# Design review of a minibinder against ArdA

The target was the antirestriction protein ArdA from Bacillota, possibly a single domain of it.

Target sequence: MVDDMRVYIANLGKYNEGELVGDWFSFPIDEEDVAERIGLNSYYEEYAVHETDNFPIEIGEYISIEELNEMYDMICELPDYITDALDEFVSYYGSLEEVYEYKDEIY

Starting binder sequence: MSRREELLERVARFLEQARESGYRGISASPEELKEAVRRSSSLAEFLRRIAGTVGRRARAFLVRQWIAVLNQ

Backbone model:
């Protein structure tokens, strides 16, 4: 369900220093909220996705928040018959971007 | 303090941080994980004891702590 999509984002620098500093974020993700809650700043600039909830496609550990929100926006515009089997459509078309691009032209 | 006790403290801190943030990469109870630290005489034994009770990233974190503290 799109409404239940969440990702656990952790401060990568802190993690490499032996500290787990992270939290769950619902979509759309507010970058300022992430920075405040997991301590991102000019010194700790990097983060990583450690876990996902109800995300209909696999995502990379080092995906950006901007990319995550773009994926969310695309998924929200897909009809249910595509999102119910999104992994299969992505496999057939090659990427989420291609599924999104052709969503209105699939006969 | 002993190196073993230092490792236990690092594991305890990780578990508390995981609990506080809702991290779900650990299905073992805190007691089970701490006992695995106490009873294992090698990294290989430790990994066998925690097999299936931690996700990939939590496992990697714990390996790094074991190596850093015990010079495995």

All structures and binding effects described here were computed; none were measured.

## Round 1: R13H+Q17T

Should R13H+Q17T be made, the prediction ran, recognition of the target would deteriorate sharply. In the binder's first helix, Gln17 had lain against target Glu19 and Leu20, hydrogen-bonding to Glu19 and to the backbone of Leu20, while binder Arg13 only grazed Glu19. The variant could not be placed reliably on the target. Threonine was probably too short to reproduce the glutamine's bonds, though its effect was not separated from that of His13. The starting design remained the incumbent.

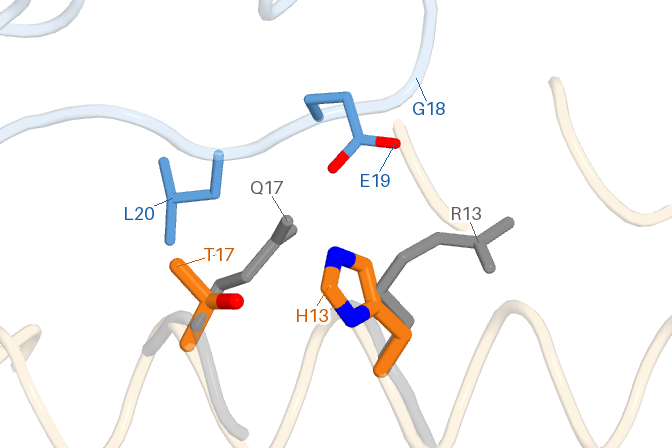
R13H+Q17T laid onto the earlier pose near target Gly18, Glu19 and Leu20, with old side chains gray, new ones orange and target residues blue. Only one of the repeated predictions is pictured each time, with dashes for its possible hydrogen bonds; the text goes by what most predictions agree on, which may be fewer bonds.

## Round 2: Q17M+Y23F

For predicted binding, Q17M+Y23F was highly detrimental. Tyr23, in a binder loop, had rested against target Tyr8, Leu20, His50 and Glu51. Phenylalanine kept the ring without its hydroxyl, and methionine kept roughly the length of binder Gln17 without its amide. No credible complex emerged, suggesting that at least one of those polar groups mattered, and the pair was dropped.

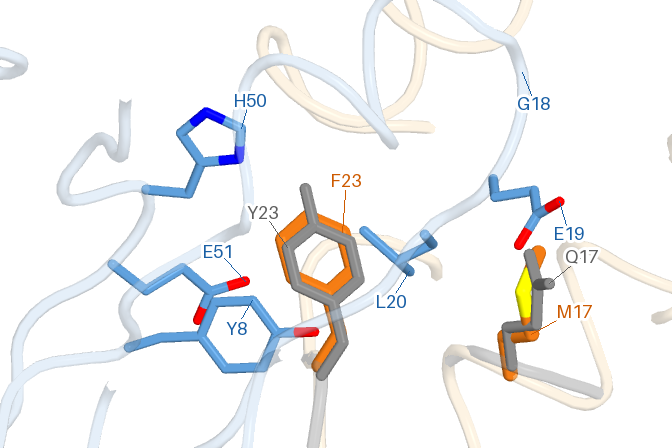
Q17M+Y23F with target Tyr8, Gly18, Glu19, Leu20, His50 and Glu51.

## Round 3: Q17H+A18V

With Q17H+A18V installed, the design was predicted to be a far inferior binder, and the incumbent stayed. Ala18, in the binder's first helix, had only brushed target Leu20, and the variant's position was uncertain. Histidine may have failed to match the hydrogen-bond geometry of binder Gln17, or the branched valine may have disturbed the helix.

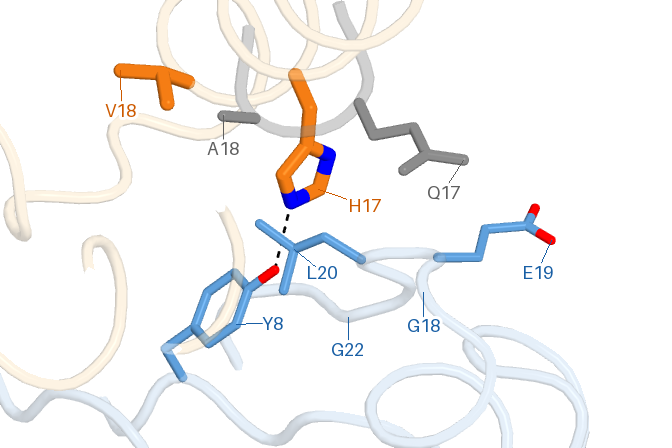
Q17H+A18V with target Tyr8, Gly18, Glu19, Leu20 and Gly22.

## Round 4: S21M+F61N

For S21M+F61N, computed binding deteriorated greatly relative to the incumbent. Binder Ser21, in the first helix, had touched and hydrogen-bonded to target Tyr8, while binder Phe61, in the fourth, had covered target Tyr15 and Gly18. The replacements put bulk in place of a small hydroxyl and a polar amide in place of a hydrophobic ring. Either could explain why no dependable binding mode remained, and neither was kept.

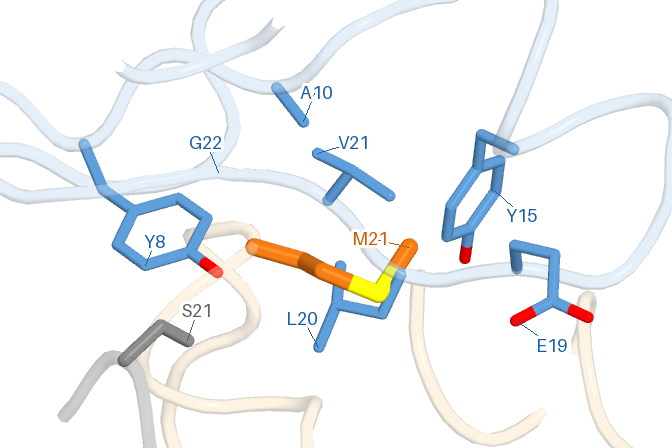
S21M laid onto the earlier pose, with target residues including Tyr8, Leu20 and Val21.

## Round 5: R13V+Q17Y+S21A

Against the incumbent, R13V+Q17Y+S21A lost heavily on predicted affinity and was discarded. The binder gave up a positive charge near target Glu19, the amide that bonded to Glu19 and Leu20, and the hydroxyl that bonded to target Tyr8. Those losses plausibly added up, but there was no trustworthy structure from which to judge.

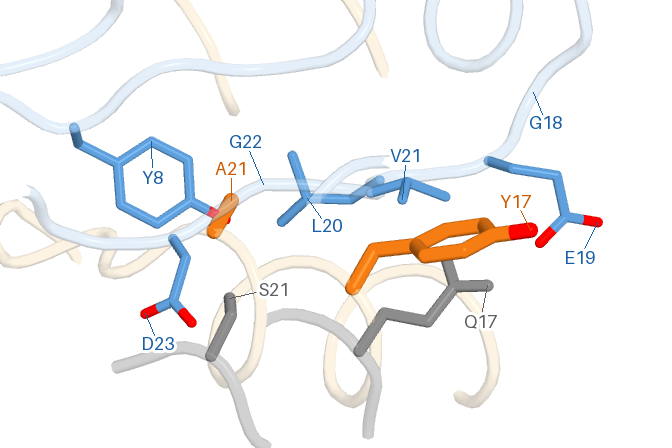
Q17Y+S21A laid onto the earlier pose, with target residues including Tyr8, Glu19 and Leu20.

## Round 6: Y23P+R57V

Were Y23P+R57V made, recognition was expected to deteriorate severely. Arg57, in the binder's fourth helix, had lain along target His50 and Glu61, hydrogen-bonding to the His50 backbone and forming a salt bridge with Glu61. Its own backbone had bonded to target Tyr15. Valine offered neither the reach nor the charge, and proline removed the binder's Tyr23 ring while constraining the loop. Either might have caused the failure to find a settled pose. The incumbent stood.

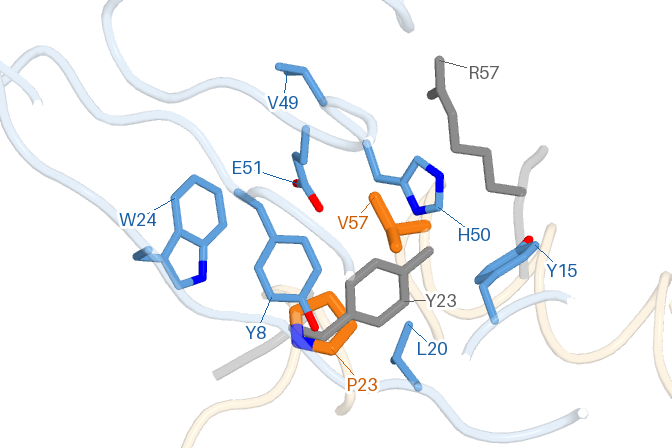
Y23P+R57V with target Tyr8, Tyr15, Leu20, Trp24, Val49, His50 and Glu51.

## Round 7: A18L+F61L

For modelled binding, A18L+F61L was strongly detrimental, and it was not retained. Both binder positions stayed hydrophobic, yet no convincing complex formed. Leucine at 18 may have crowded target Leu20, which alanine had just reached, or leucine at 61 may have fitted target Tyr15 and Gly18 less well than the flat ring had.

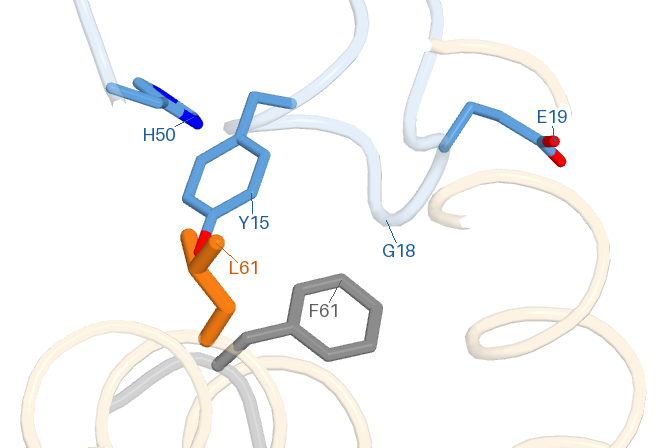
F61L laid onto the earlier pose near target Tyr15, Gly18, Glu19 and His50.

## Round 8: R56E+A58N+F61W

With R56E+A58N+F61W installed, the design was predicted to be a superior binder, and it became the incumbent. All three replacements lay in the fourth helix. Binder Ala58 had scarcely reached target Tyr15, whereas Asn58 hydrogen-bonded to it. Binder Trp61 covered target Tyr15 and Gly18 as phenylalanine had, and position 56 made no lasting target contact before or after.

Binder Phe14, already against target Leu20, gained packing against target Tyr15, as did binder Arg57. Fuller engagement of that tyrosine, through both its ring and its polar groups, was a likely reason for the gain, but no single replacement could be credited.

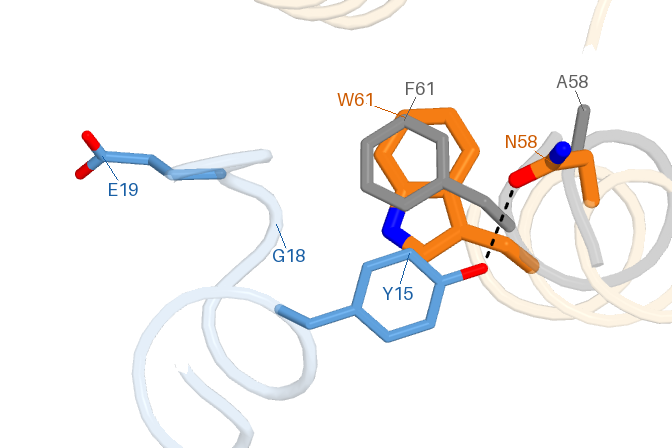
A58N+F61W with target Tyr15, Gly18 and Glu19.

## Round 9: I26A+A60N

For I26A+A60N, predicted binding improved relative to the incumbent, and both replacements were carried forward. Neither binder position, 26 in the loop or 60 in the fourth helix, touched the target consistently before or after. The contacts therefore did not explain the gain; an effect on the binder's own conformation was one possibility.

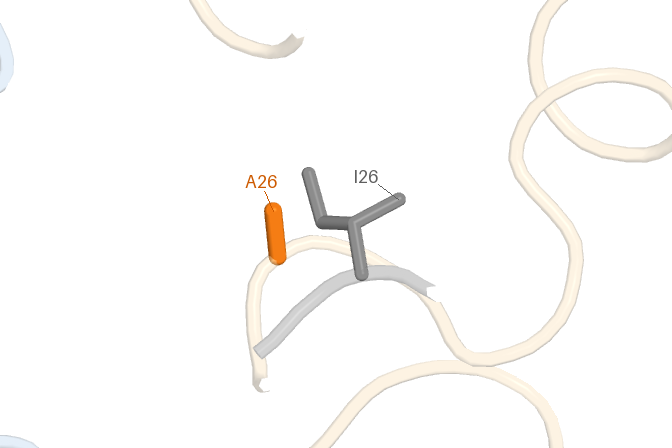
I26A, with no target residue close enough to be drawn.

## Round 10: Q17Y+A18E

Against the new incumbent, Q17Y+A18E lost by a wide margin on computed affinity and was set aside. Binder Gln17 had still been bonded to target Glu19 and the Leu20 backbone, and the variant had no reliable placement. A bulky tyrosine probably could not make both bonds, while glutamate at 18 brought a negative charge toward the target's hydrophobic Leu20 and acidic Glu19.

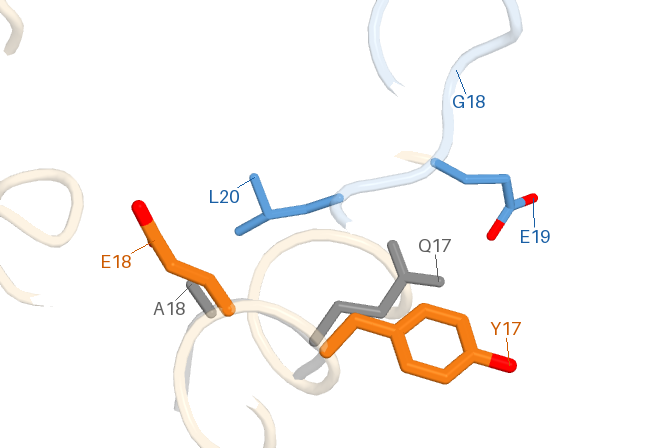
Q17Y+A18E laid onto the earlier pose near target Gly18, Glu19 and Leu20.

## Round 11: F14L+R57S+R64Q

Should F14L+R57S+R64Q be made, recognition was forecast to deteriorate steeply. Binder Phe14 had spanned target Tyr15 and Leu20, binder Arg57 had linked target Tyr15, His50 and Glu61, and binder Arg64 had skimmed target Tyr15 and Asn16. The bound arrangement became uncertain. Loss of the ring or of the Arg57 salt bridge seemed a reasonable cause, though neither was tested alone. The incumbent was unchanged.

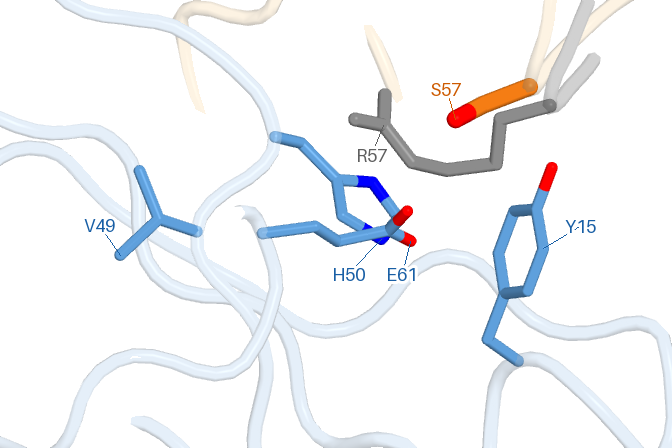
R57S laid onto the earlier pose near target Tyr15, Val49, His50 and Glu61.

## Round 12: Y23L

For predicted binding, Y23L alone was severely detrimental, so tyrosine stayed. Leucine still met target Tyr8, Leu20 and Glu51 but no longer reached His50. The hydrogen bonds from binder Ser21 to target Tyr8 and from the binder's Gly22 backbone to target Trp24 also disappeared.

Binder Arg24 gained a bond to the backbone of target Thr52 and was no longer close to the like-charged target Arg6, but this evidently did not compensate. The tyrosine appeared both to fill its site and to position its neighbours for hydrogen bonding, which a smaller aliphatic side chain did not achieve.

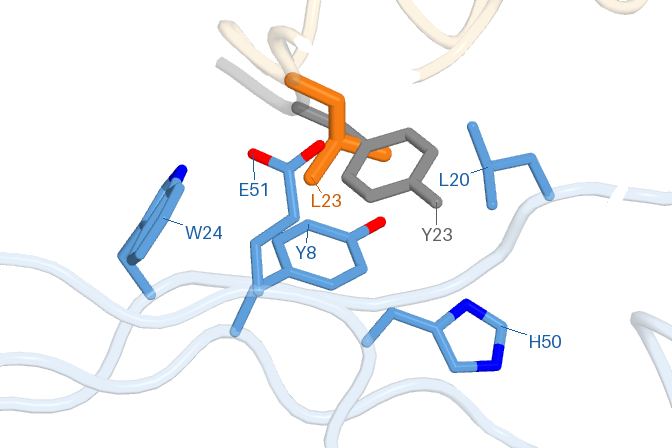
Y23L with target Tyr8, Leu20, Trp24, His50 and Glu51.

## Round 13: Y23L+G25K+R57V

With Y23L+G25K+R57V installed, the design was modelled as a much inferior binder and was rejected. It had no well-defined pose. Beyond the already costly Y23L, it removed the binder's salt bridge to target Glu61 and replaced binder Gly25, whose backbone had bonded to target Glu51. Lysine might have complemented that acid, but it may also have disfavoured a loop shape open to glycine. The combination left this unresolved.

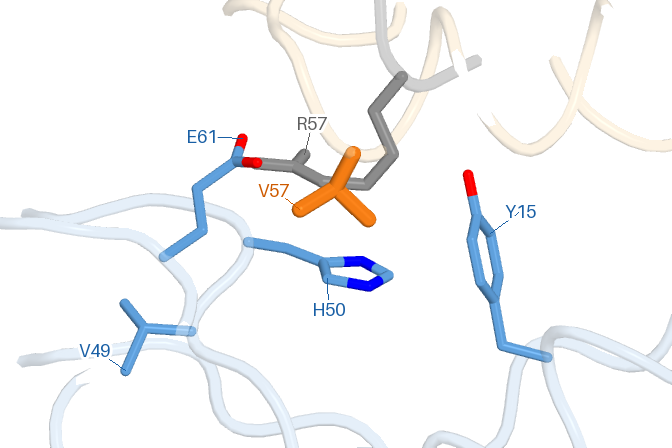
R57V with target Tyr15, Val49, His50 and Glu61.

## Round 14: R13E+R64N

For R13E+R64N, expected binding fell far below that of the incumbent, which was kept. Only light contacts vanished: binder Arg13 with target Glu19, and binder Arg64 with target Tyr15 and Asn16. These hardly accounted for so large a drop. Electrostatics may have contributed, since two positive charges were removed and a negative one added near an acidic target surface.

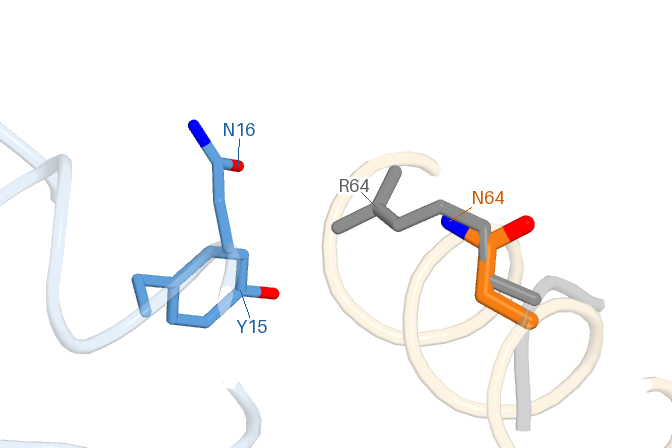
R64N with target Tyr15 and Asn16.

## Round 15: W61M

Against the incumbent, W61M won on predicted affinity and was adopted. Binder Met61 rested on target Tyr15 and Gly18, just as tryptophan had, and the new contacts arose elsewhere. Binder Arg13 settled against target Glu19, the binder's Asn58 backbone bonded to target Tyr15, and binder Arg64 bonded to target Asn16. A slimmer, flexible side chain may have let the surrounding residues seat better. An aromatic ring was thus not required here, although leucine, tried only alongside A18L, had given no evidence that any hydrophobic residue would do.

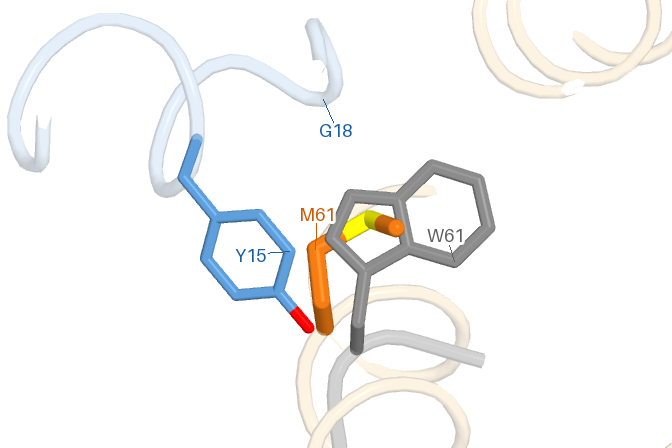
W61M with target Tyr15 and Gly18.

## Round 16: R10Y

Were R10Y made, recognition was predicted to deteriorate drastically, so arginine was retained. Arg10, in the binder's first helix, had made only glancing contact with target Glu17 and Gly18, and tyrosine made no stable contact. The binder also lost the Arg13 packing and Gln17 hydrogen bond to target Glu19, along with the Asn58 backbone bond to target Tyr15. Attraction between Arg10 and the nearby target acids may have helped align the helix despite little direct contact.

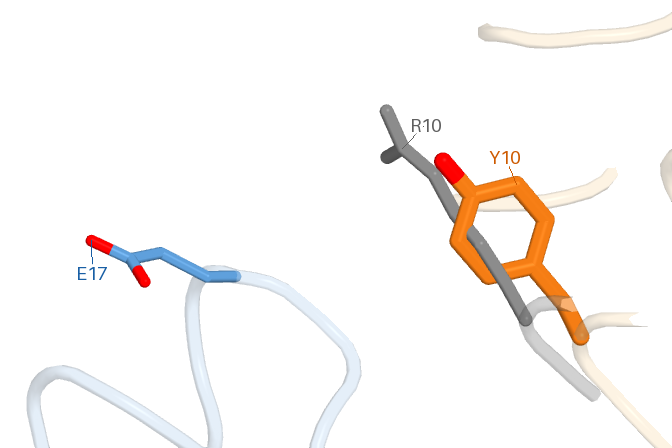
R10Y with target Glu17.

## Round 17: R10Y+G22V+G25H

For computed binding, R10Y+G22V+G25H was very detrimental, and it was not adopted. The backbones of binder Gly22 and Gly25 had bonded to target Trp24 and Glu51 respectively, and the variant could not be positioned with confidence. Added side chains may have distorted the loop, but R10Y had already caused a large loss alone, so the glycines' importance remained an inference.

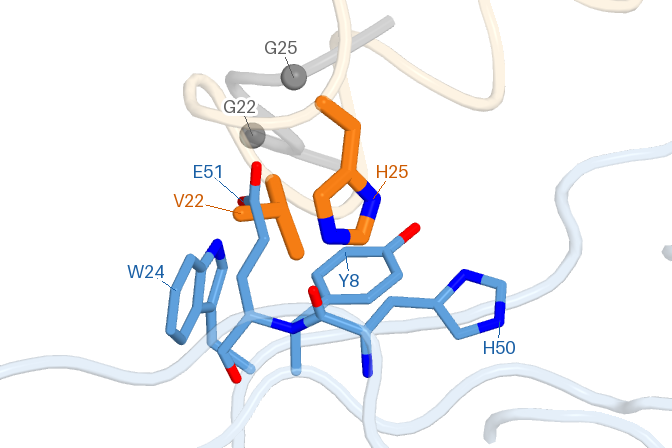
G22V+G25H laid onto the earlier pose near target Tyr8, Trp24, His50 and Glu51.

## Final design: I26A+R56E+A58N+A60N+F61M

The best design was the incumbent from round 15, which combined the replacements of rounds 8 and 9 with methionine at position 61. It was predicted to bind far better than the start, and its interface was modelled with confidence. That model also showed a salt bridge between binder Arg13 and target Glu19, with binder Gln65 bonding to the backbone of target Asn16 and touching target Gly18.

Final binder sequence: MSRREELLERVARFLEQARESGYRGASASPEELKEAVRRSSSLAEFLRRIAGTVGERNRNMLVRQWIAVLNQ

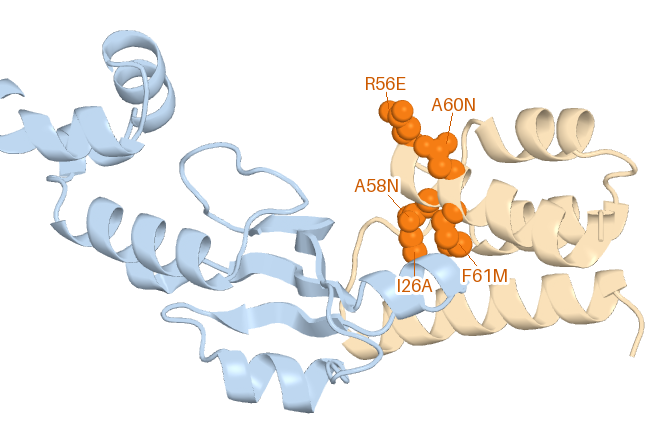
The whole final complex, with the target pale blue, the binder pale orange and side chains that differ from the start as orange spheres.

## What ArdA wanted from a binder

The predictions favored hydrophobic cover for target Tyr8, Tyr15 and Leu20, surrounded by hydrogen bonds. The clearest evidence in the binder's packing core was for Tyr23 over leucine and for flexible Met61 over tryptophan. Aromatic Phe14 and hydrogen-bonding Asn58 completed the binder's hold on target Tyr15.

The favored designs also kept the long amide of Gln17 at target Glu19 and Leu20, the small hydroxyl of Ser21 at target Tyr8, and the long, cationic Arg57 at target His50 and Glu61. In the binder loop, Gly22 and Gly25 supplied backbone bonds. Every variant altering these positions fared far worse, though always with other replacements present. Binder Arg24, paired with target Asp53, was never varied.

The predictions argued against shrinking binder Tyr23, exchanging these polar anchors, or treating the binder's peripheral arginines as dispensable: Arg10 alone, and Arg13 with Arg64, were costly to replace. They did leave room for gains away from the interface, as binder Ala26 and Asn60 together showed.